The starting design was a helical minibinder of 81 residues, modelled against a DNA-binding ferritin-like protein (Dps family) from Nocardioidaceae.

Target: MNNILTRLIGDKKDWKRMEARANELPADYRTVYAEMKSYMWRFTTSDGMDIVDILRDILDLFETEAAAGRNVVEVTGPDLAAFCDARLPEQHDVYRDKLRATLNKVADKLA

Starting binder: MTLEEAGEKLLEKLKEHPEILRVMGVFDLIIFMYFVDGFGADEVKEMLKEKYSDEVFNAMLDVEYSVNQYIEEVEEEEANN

The two are predicted to dock like this:
């Protein structure tokens, strides 16, 4: 119990630093980062650390590219979902397949 | 304080709010702790408001406020090292 709560405190501390860094991005980068956060969080697996790590990598990239003056769409491409999907782990794909299978069983029962 | 002491304080704070522990899963607590004070925080708050009563949601905000204070104390101790 205490080790889990100690980890939660540390993870929230790291999260708060990441959010402060994200708030320093130019407006277009901030918008894209927020939308990707919302999109990816739906696919978290267990404790959310996989999503936090992915967001950390994206934030590092965005800081570098924004400093270079690049347009955010040049960095991500026009398909933001594809950009996010390429960074999500294989467990995300298995999880999505499981949700699809569950939904399809409803259709089978109604036949 | 140390990170370990902050974890102990969080446990004591959660004990003040047994209503949270009875109804909220660990996963929702983690999501709440990560999102509430960043980009997208309003969306997370709205999702959690729809899932839980106002009483439980307000207790969650009290816990999150305390956790932010614990984090400040941890960071202060790290800086004074």
């Amino acid at each position: 119990m205490n080790n889990i709560l100690t980890r939660l405190i540390g993870d929230k501390k790291d999260w708060k630093r990441m959010e402060a860094r994200a708030n320093e991005l130019p407006a277009d980068y901030r918008t894209v980062y927020a939308e990707m956060k919302s999109y990816m969080w739906r696919f978290t697996t267990s404790d959310g650390m996989d999503i936090v790590d992915i967001l950390r990598d994206i934030l590092d990239l965005f800081e570098t590219e924004a400093a270079a003056g690049r347009n955010v769409v040049e960095v991500t491409g026009p398909d933001l979902a594809a950009f996010c999907d390429a960074r999500l782990p294989e467990q995300h794909d298995v999880y999505r397949d499981k949700l699809r299978a569950t939904l399809n069983k409803v259709a089978d029962k109604l036949a | 304080m140390t990170l370990e002491e902050a974890g102990e304080k969080l446990l004591e704070k959660l004990k003040e709010h047994p209503e949270i522990l009875r109804v909220m899963g660990v996963f929702d607590l983690i999501i709440f702790m990560y999102f509430v004070d960043g980009f997208g925080a309003d969306e997370v708050k709205e999702m959690l408001k729809e899932k839980y009563s106002d009483e439980v949601f307000n207790a969650m905000l009290d816990v999150e406020y305390s956790v932010n204070q614990y984090i400040e104390e941890v960071e202060e101790e790290e800086a004074n090292n």

Binder helix 1 lay against target L5 and I9, helix 2 reached from target L8 across to W15 and W41, and helix 4 faced target K12, K13 and K16. Nothing was measured in a lab: all structures and outcomes were computed predictions.

The first candidate carried E64Y, replacing a helix 4 glutamate that formed a salt bridge with target K12. With E64Y, predicted binding came out about equal to the start, which remained the running best. The tyrosine still lay against that lysine, suggesting that the charge pair was dispensable.

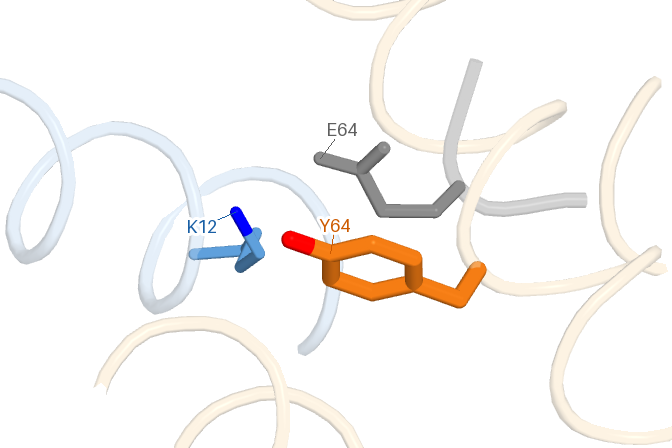
E64Y beside target K12, with the old side chain gray, the new one orange and target residues blue. Dashes in these pictures mark polar contacts in a single prediction; the text follows the consensus of the predictions, so the two can differ.

E64W replaced the same partner of target K12 with tryptophan. Once it was made, the modelled interaction was undermined. The binder could not be placed reliably; perhaps a site that accepted tyrosine had no room for the larger ring system.

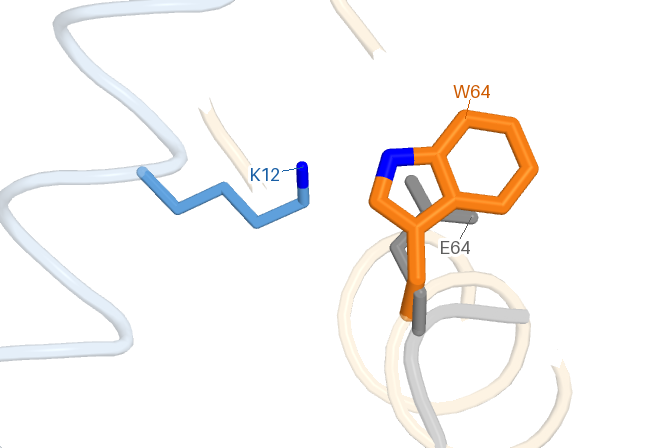
E64W laid onto the earlier design's pose, beside target K12.

I30L and F39M came together in helix 2, where I30 touched target L8 and D47 and F39 grazed target K37. This variant would be expected to bind more tightly, and it became the running best. L30 nestled against target L8, D11 and K12, while M39 found no steady partner. Leucine's different branching may have fitted the target helix better, though neither substitution was tested alone.

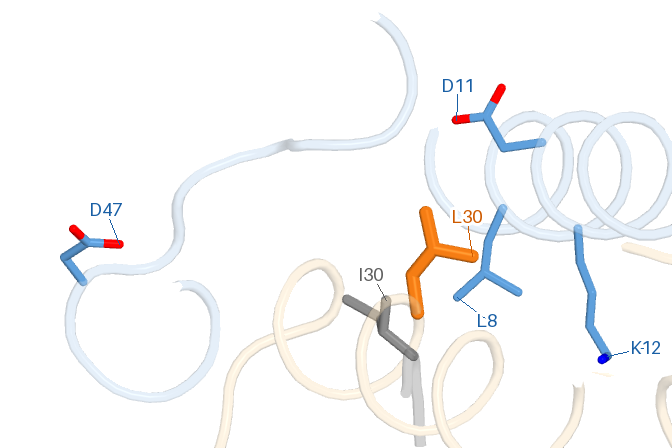
I30L with target L8, D11, K12 and D47.

E8D and L30Q changed a helix 1 residue that skimmed target N2 and the leucine on target L8, D11 and K12. Predicted binding came out level with the running best, and neither was kept. D8 hydrogen-bonded to target N2; Q30 did so to target D11 while touching L8 and M49. The new bonds may only have repaid the cost of taking polar groups out of water.

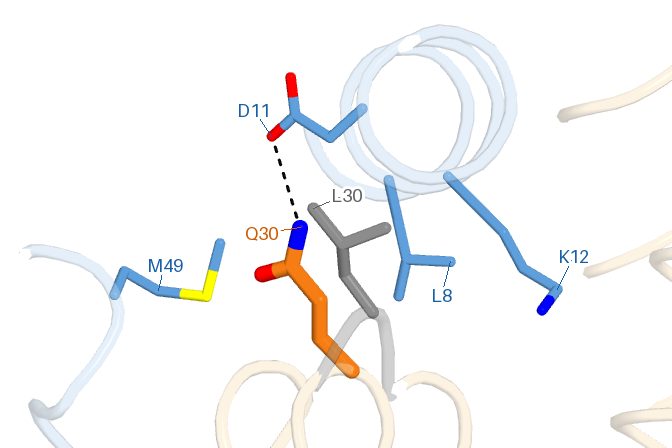
L30Q with target L8, D11, K12 and M49.

I31L and Y34A altered helix 2, where I31 then had no stable contact and Y34 rested on target W15 and V52. Once both were made, the computed interaction was weakened. No dependable pose emerged. Loss of the aromatic ring's packing was a plausible cause, but I31L could have contributed.

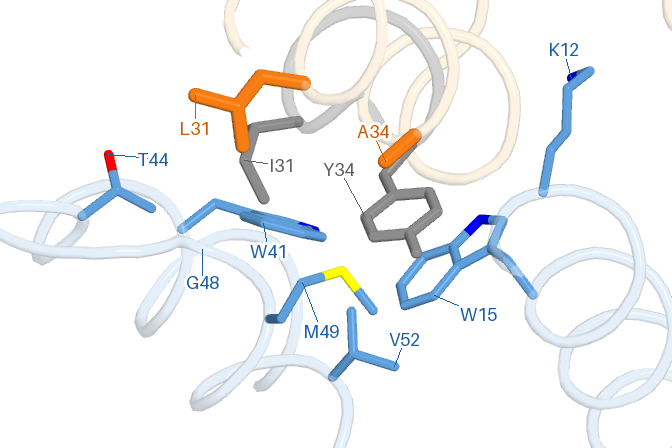
Y34A and I31L amid target residues including W15, W41 and V52.

The next candidate combined L10W, F27I and I71W. In helix 1, L10 touched target L5, L8 and I9; in helix 2, F27 met target G48; in helix 4, I71 lay along target K12 and K13. One would expect this variant to bind far more weakly than the running best. Its placement was uncertain, although two tryptophans at already packed sites suggested crowding.

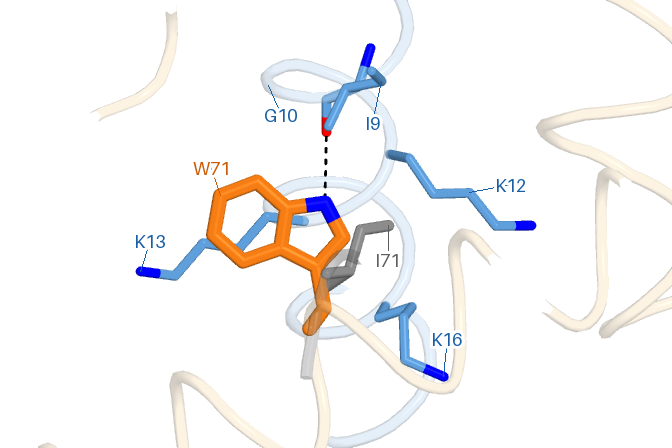
I71W with target I9, G10, K12, K13 and K16.

F35M exchanged a helix 2 ring that leaned on target W41. With F35M, predicted binding came out far stronger, making this the running best. Methionine kept that contact, while binder M39 and E43 gained target S38 and binder M47 reached target W41. A flexible chain probably let the neighbouring surface settle closer than the rigid ring had allowed.

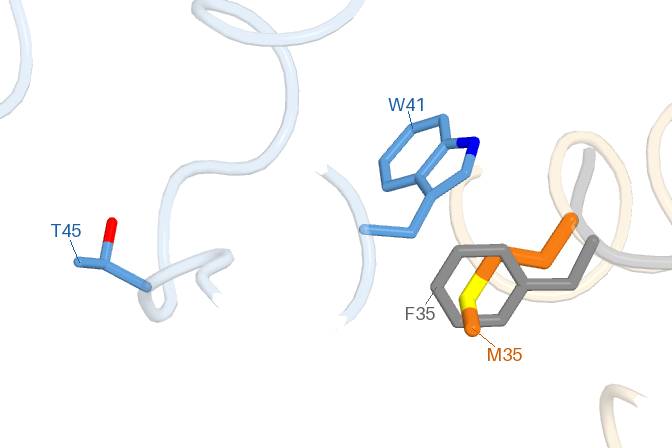
F35M with target W41 and T45.

F27E, I31Q and M39I all fell in helix 2. F27 had been touching target D47 and M49, I31 target W41 and G48, and M39 target S38 and W41. Once they were made, the modelled interaction was strengthened, and all three were carried forward. I39 packed against target K37 and W41, whereas E27 had no steady contact and Q31 only faint ones. Polar residues may have suited this edge, but the credit could not be divided.

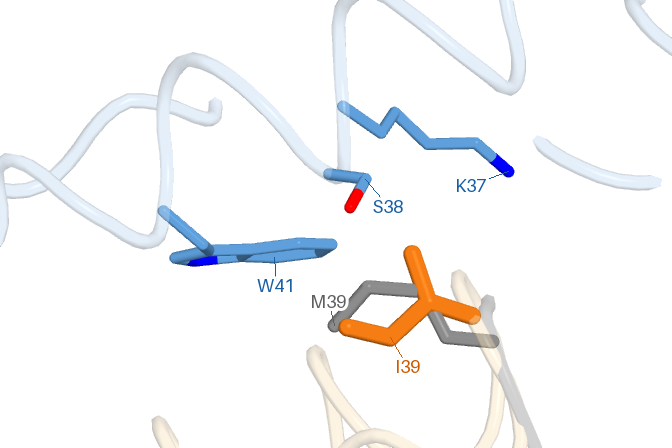
M39I with target K37, S38 and W41.

G7F, Q31M and N68D spanned three helices. G7 had grazed target L5, T6 and I9, Q31 had skimmed target W41, M49 and D50, and N68 had hydrogen-bonded to target K12 and K16. The variant would be expected to bind more weakly than the running best. F7 and M31 added packing and D68 formed salt bridges with both lysines, yet binder L3 and L10 lost contacts. The new ring may have pushed helix 1 away.

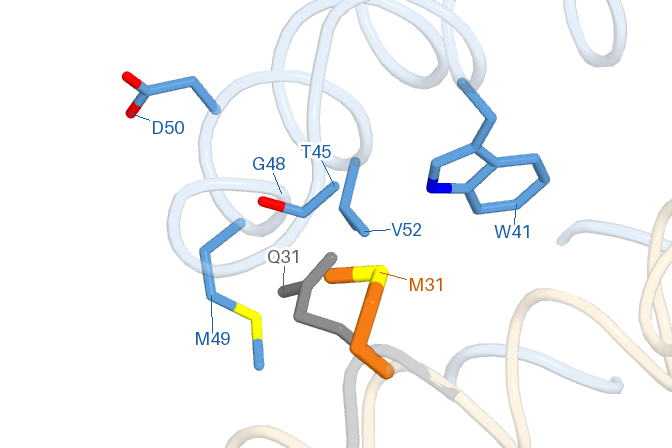
Q31M amid target residues including W41, G48 and M49.

K51N replaced a helix 3 lysine that just reached target S46. Predicted binding came out about equal, leaving the running best unchanged. The asparagine made no lasting contact, as might be expected at a peripheral position.

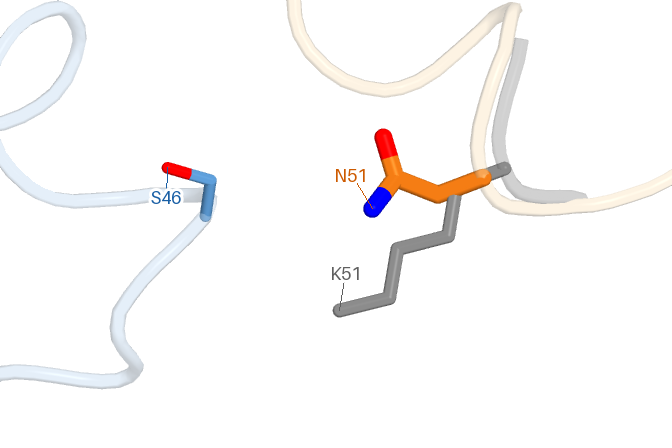
K51N with target S46.

G38S and I39M changed neighbours in helix 2: G38 made a backbone hydrogen bond to target K37, and I39 touched target K37 and W41. Once both were made, the computed interaction was preserved, and neither was adopted. S38 touched target K37 and hydrogen-bonded to target W41, which M39 also contacted. A small side chain apparently fitted at position 38.

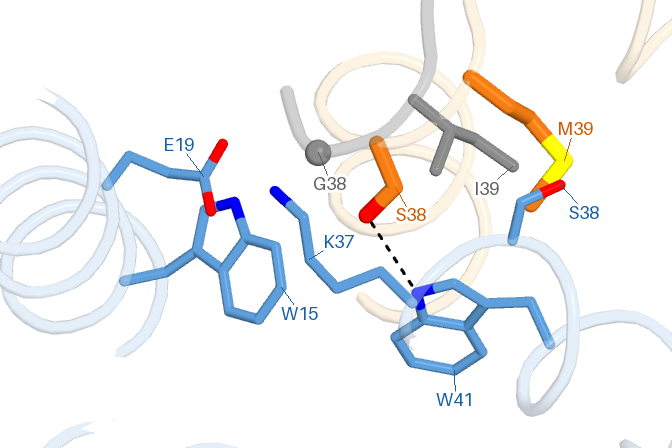
G38S and I39M with target W15, E19, K37, S38 and W41.

E4N and G38Q altered a helix 1 residue that grazed target T6 and the glycine bonded to target K37. One would expect this variant to bind far more weakly than the running best. N4 stayed marginal, while Q38 lodged among target W15, K37 and W41 and hydrogen-bonded to target E19 and K37. Binder L30, Y34 and I39 lost contacts, so glutamine's bulk probably disturbed the seating of helix 2.

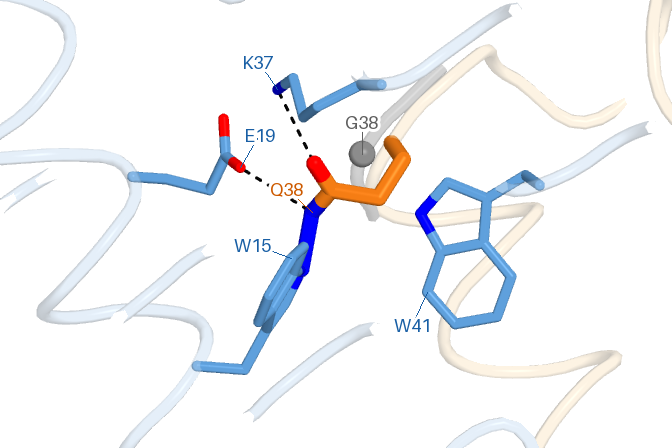
G38Q with target W15, E19, K37 and W41.

M35R replaced the methionine resting on target W41. With M35R, predicted binding came out far weaker than for the running best. Arginine still touched the tryptophan and added a hydrogen bond to target T44, but that likely failed to offset partly burying a charge.

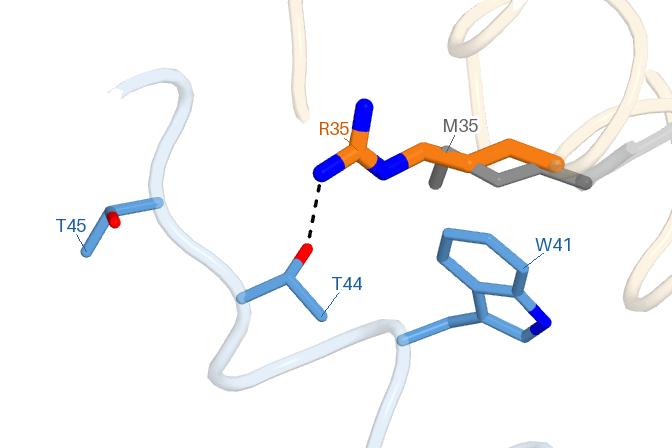
M35R with target W41, T44 and T45.

L3Q changed a helix 1 leucine lying on target T6, I9 and G10. Once it was made, the modelled interaction held steady, and the running best stood. Glutamine kept target I9 and hydrogen-bonded to target K13 and the T6 backbone, seemingly an even trade for lost packing.

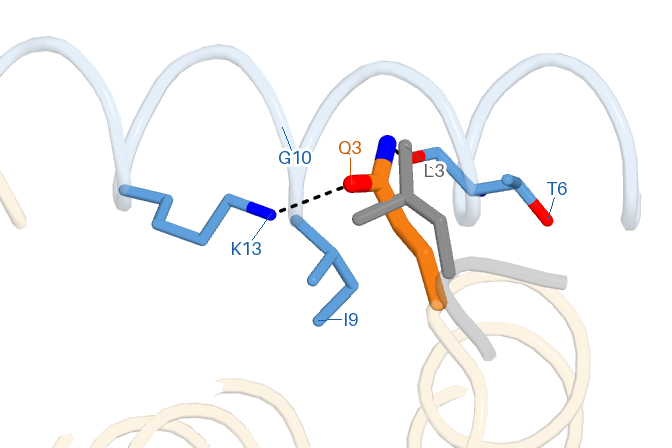
L3Q with target T6, I9, G10 and K13.

E78M replaced a glutamate late in helix 4 that paired with target K13. The variant would be expected to bind about as tightly as the running best, and it was not kept. Methionine only brushed the lysine, suggesting that this outlying salt bridge was worth little.

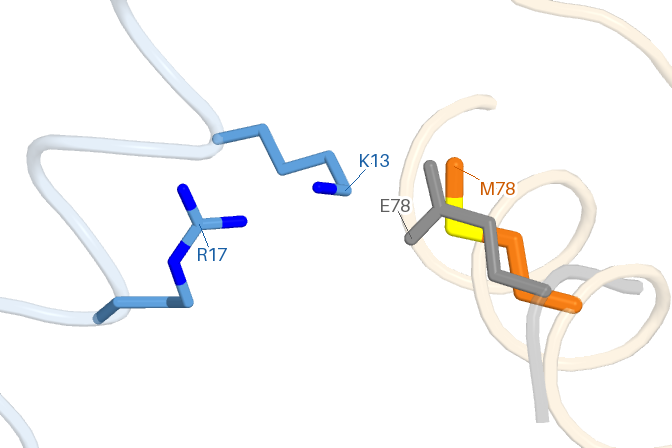
E78M with target K13 and R17.

R22E and Q31V changed a loop residue without a steady partner and the glutamine skimming target W41, M49 and D50. With both, predicted binding came out weaker than for the running best. V31 packed against target W41 and G48, and E22 stayed free. These contacts did not explain the decline.

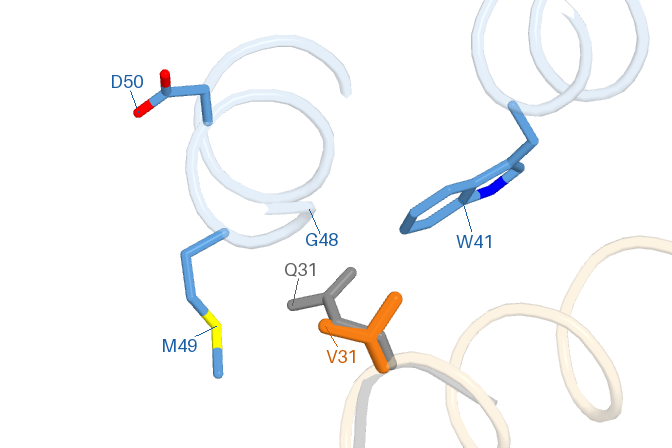
Q31V with target W41, G48, M49 and D50.

D37L replaced a helix 2 aspartate that formed a salt bridge with target K12 and touched target W15. Once it was made, the computed interaction was severely undermined. Leucine touched both residues, but binder L10, V26 and L30 lost contacts. The charge pair probably helped hold the binder against the target helix.

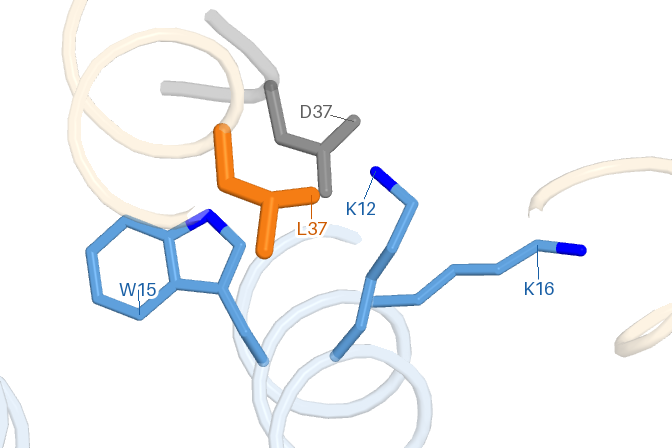
D37L with target K12, W15 and K16.

Y34L and M47D changed the tyrosine on target W15, W41 and V52 and a helix 3 methionine on target S38 and R42. One would expect this variant to bind more weakly than the running best. L34 still met both tryptophans, but D47 of the binder had no steady contact and I39 lost its packing. Either substitution could have loosened this side of the interface.

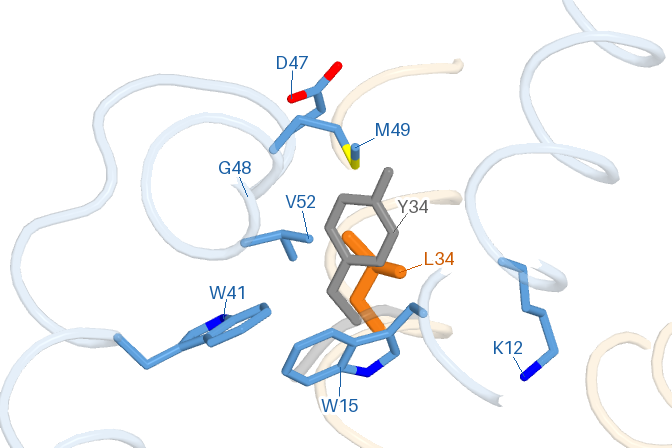
Y34L amid target residues including W15, W41, M49 and V52.

The best design overall carried F27E, I30L, I31Q, F35M and F39I relative to the start. It was predicted to bind far more strongly, with a confidently modelled interface.

Final binder: MTLEEAGEKLLEKLKEHPEILRVMGVEDLLQFMYMVDGIGADEVKEMLKEKYSDEVFNAMLDVEYSVNQYIEEVEEEEANN

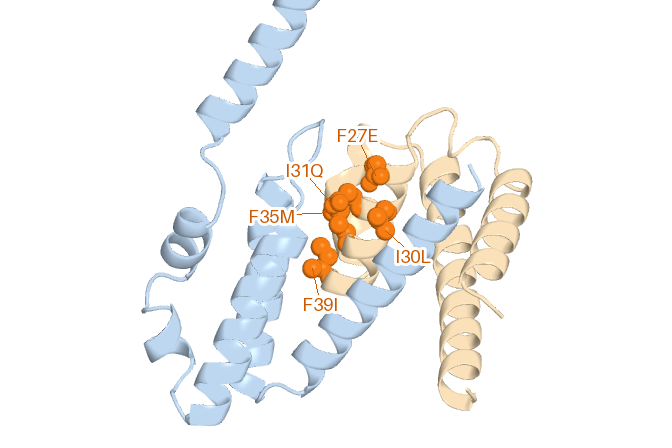
The whole final complex, with the target pale blue, the binder pale orange and side chains that differ from the start as orange spheres.

The predictions favored a binder anchored through helix 2. The clearest preferences, each shown by a single substitution, were methionine over phenylalanine or arginine at position 35, against target W41, and aspartate over leucine at 37, beside target K12. Combined substitutions gave softer support to leucine or glutamine at 30, tyrosine at 34, glycine or serine at 38, isoleucine or methionine at 39, and polar residues at 27 and 31. Around them, nonpolar L10, V26 and M33 covered the target's L5, L8 and I9 patch, M47 met target S38 and R42, and N68 and I71 lay along the target's lysines.

Binder positions 3, 51 and 78 tolerated the changes tried, and 64 accepted tyrosine. The predictions argued against tryptophan at 64, a positive charge at 35 and loss of the acid at 37. Less certainly, they also disfavored a long side chain at 38 and large rings at 7, 10 or 71.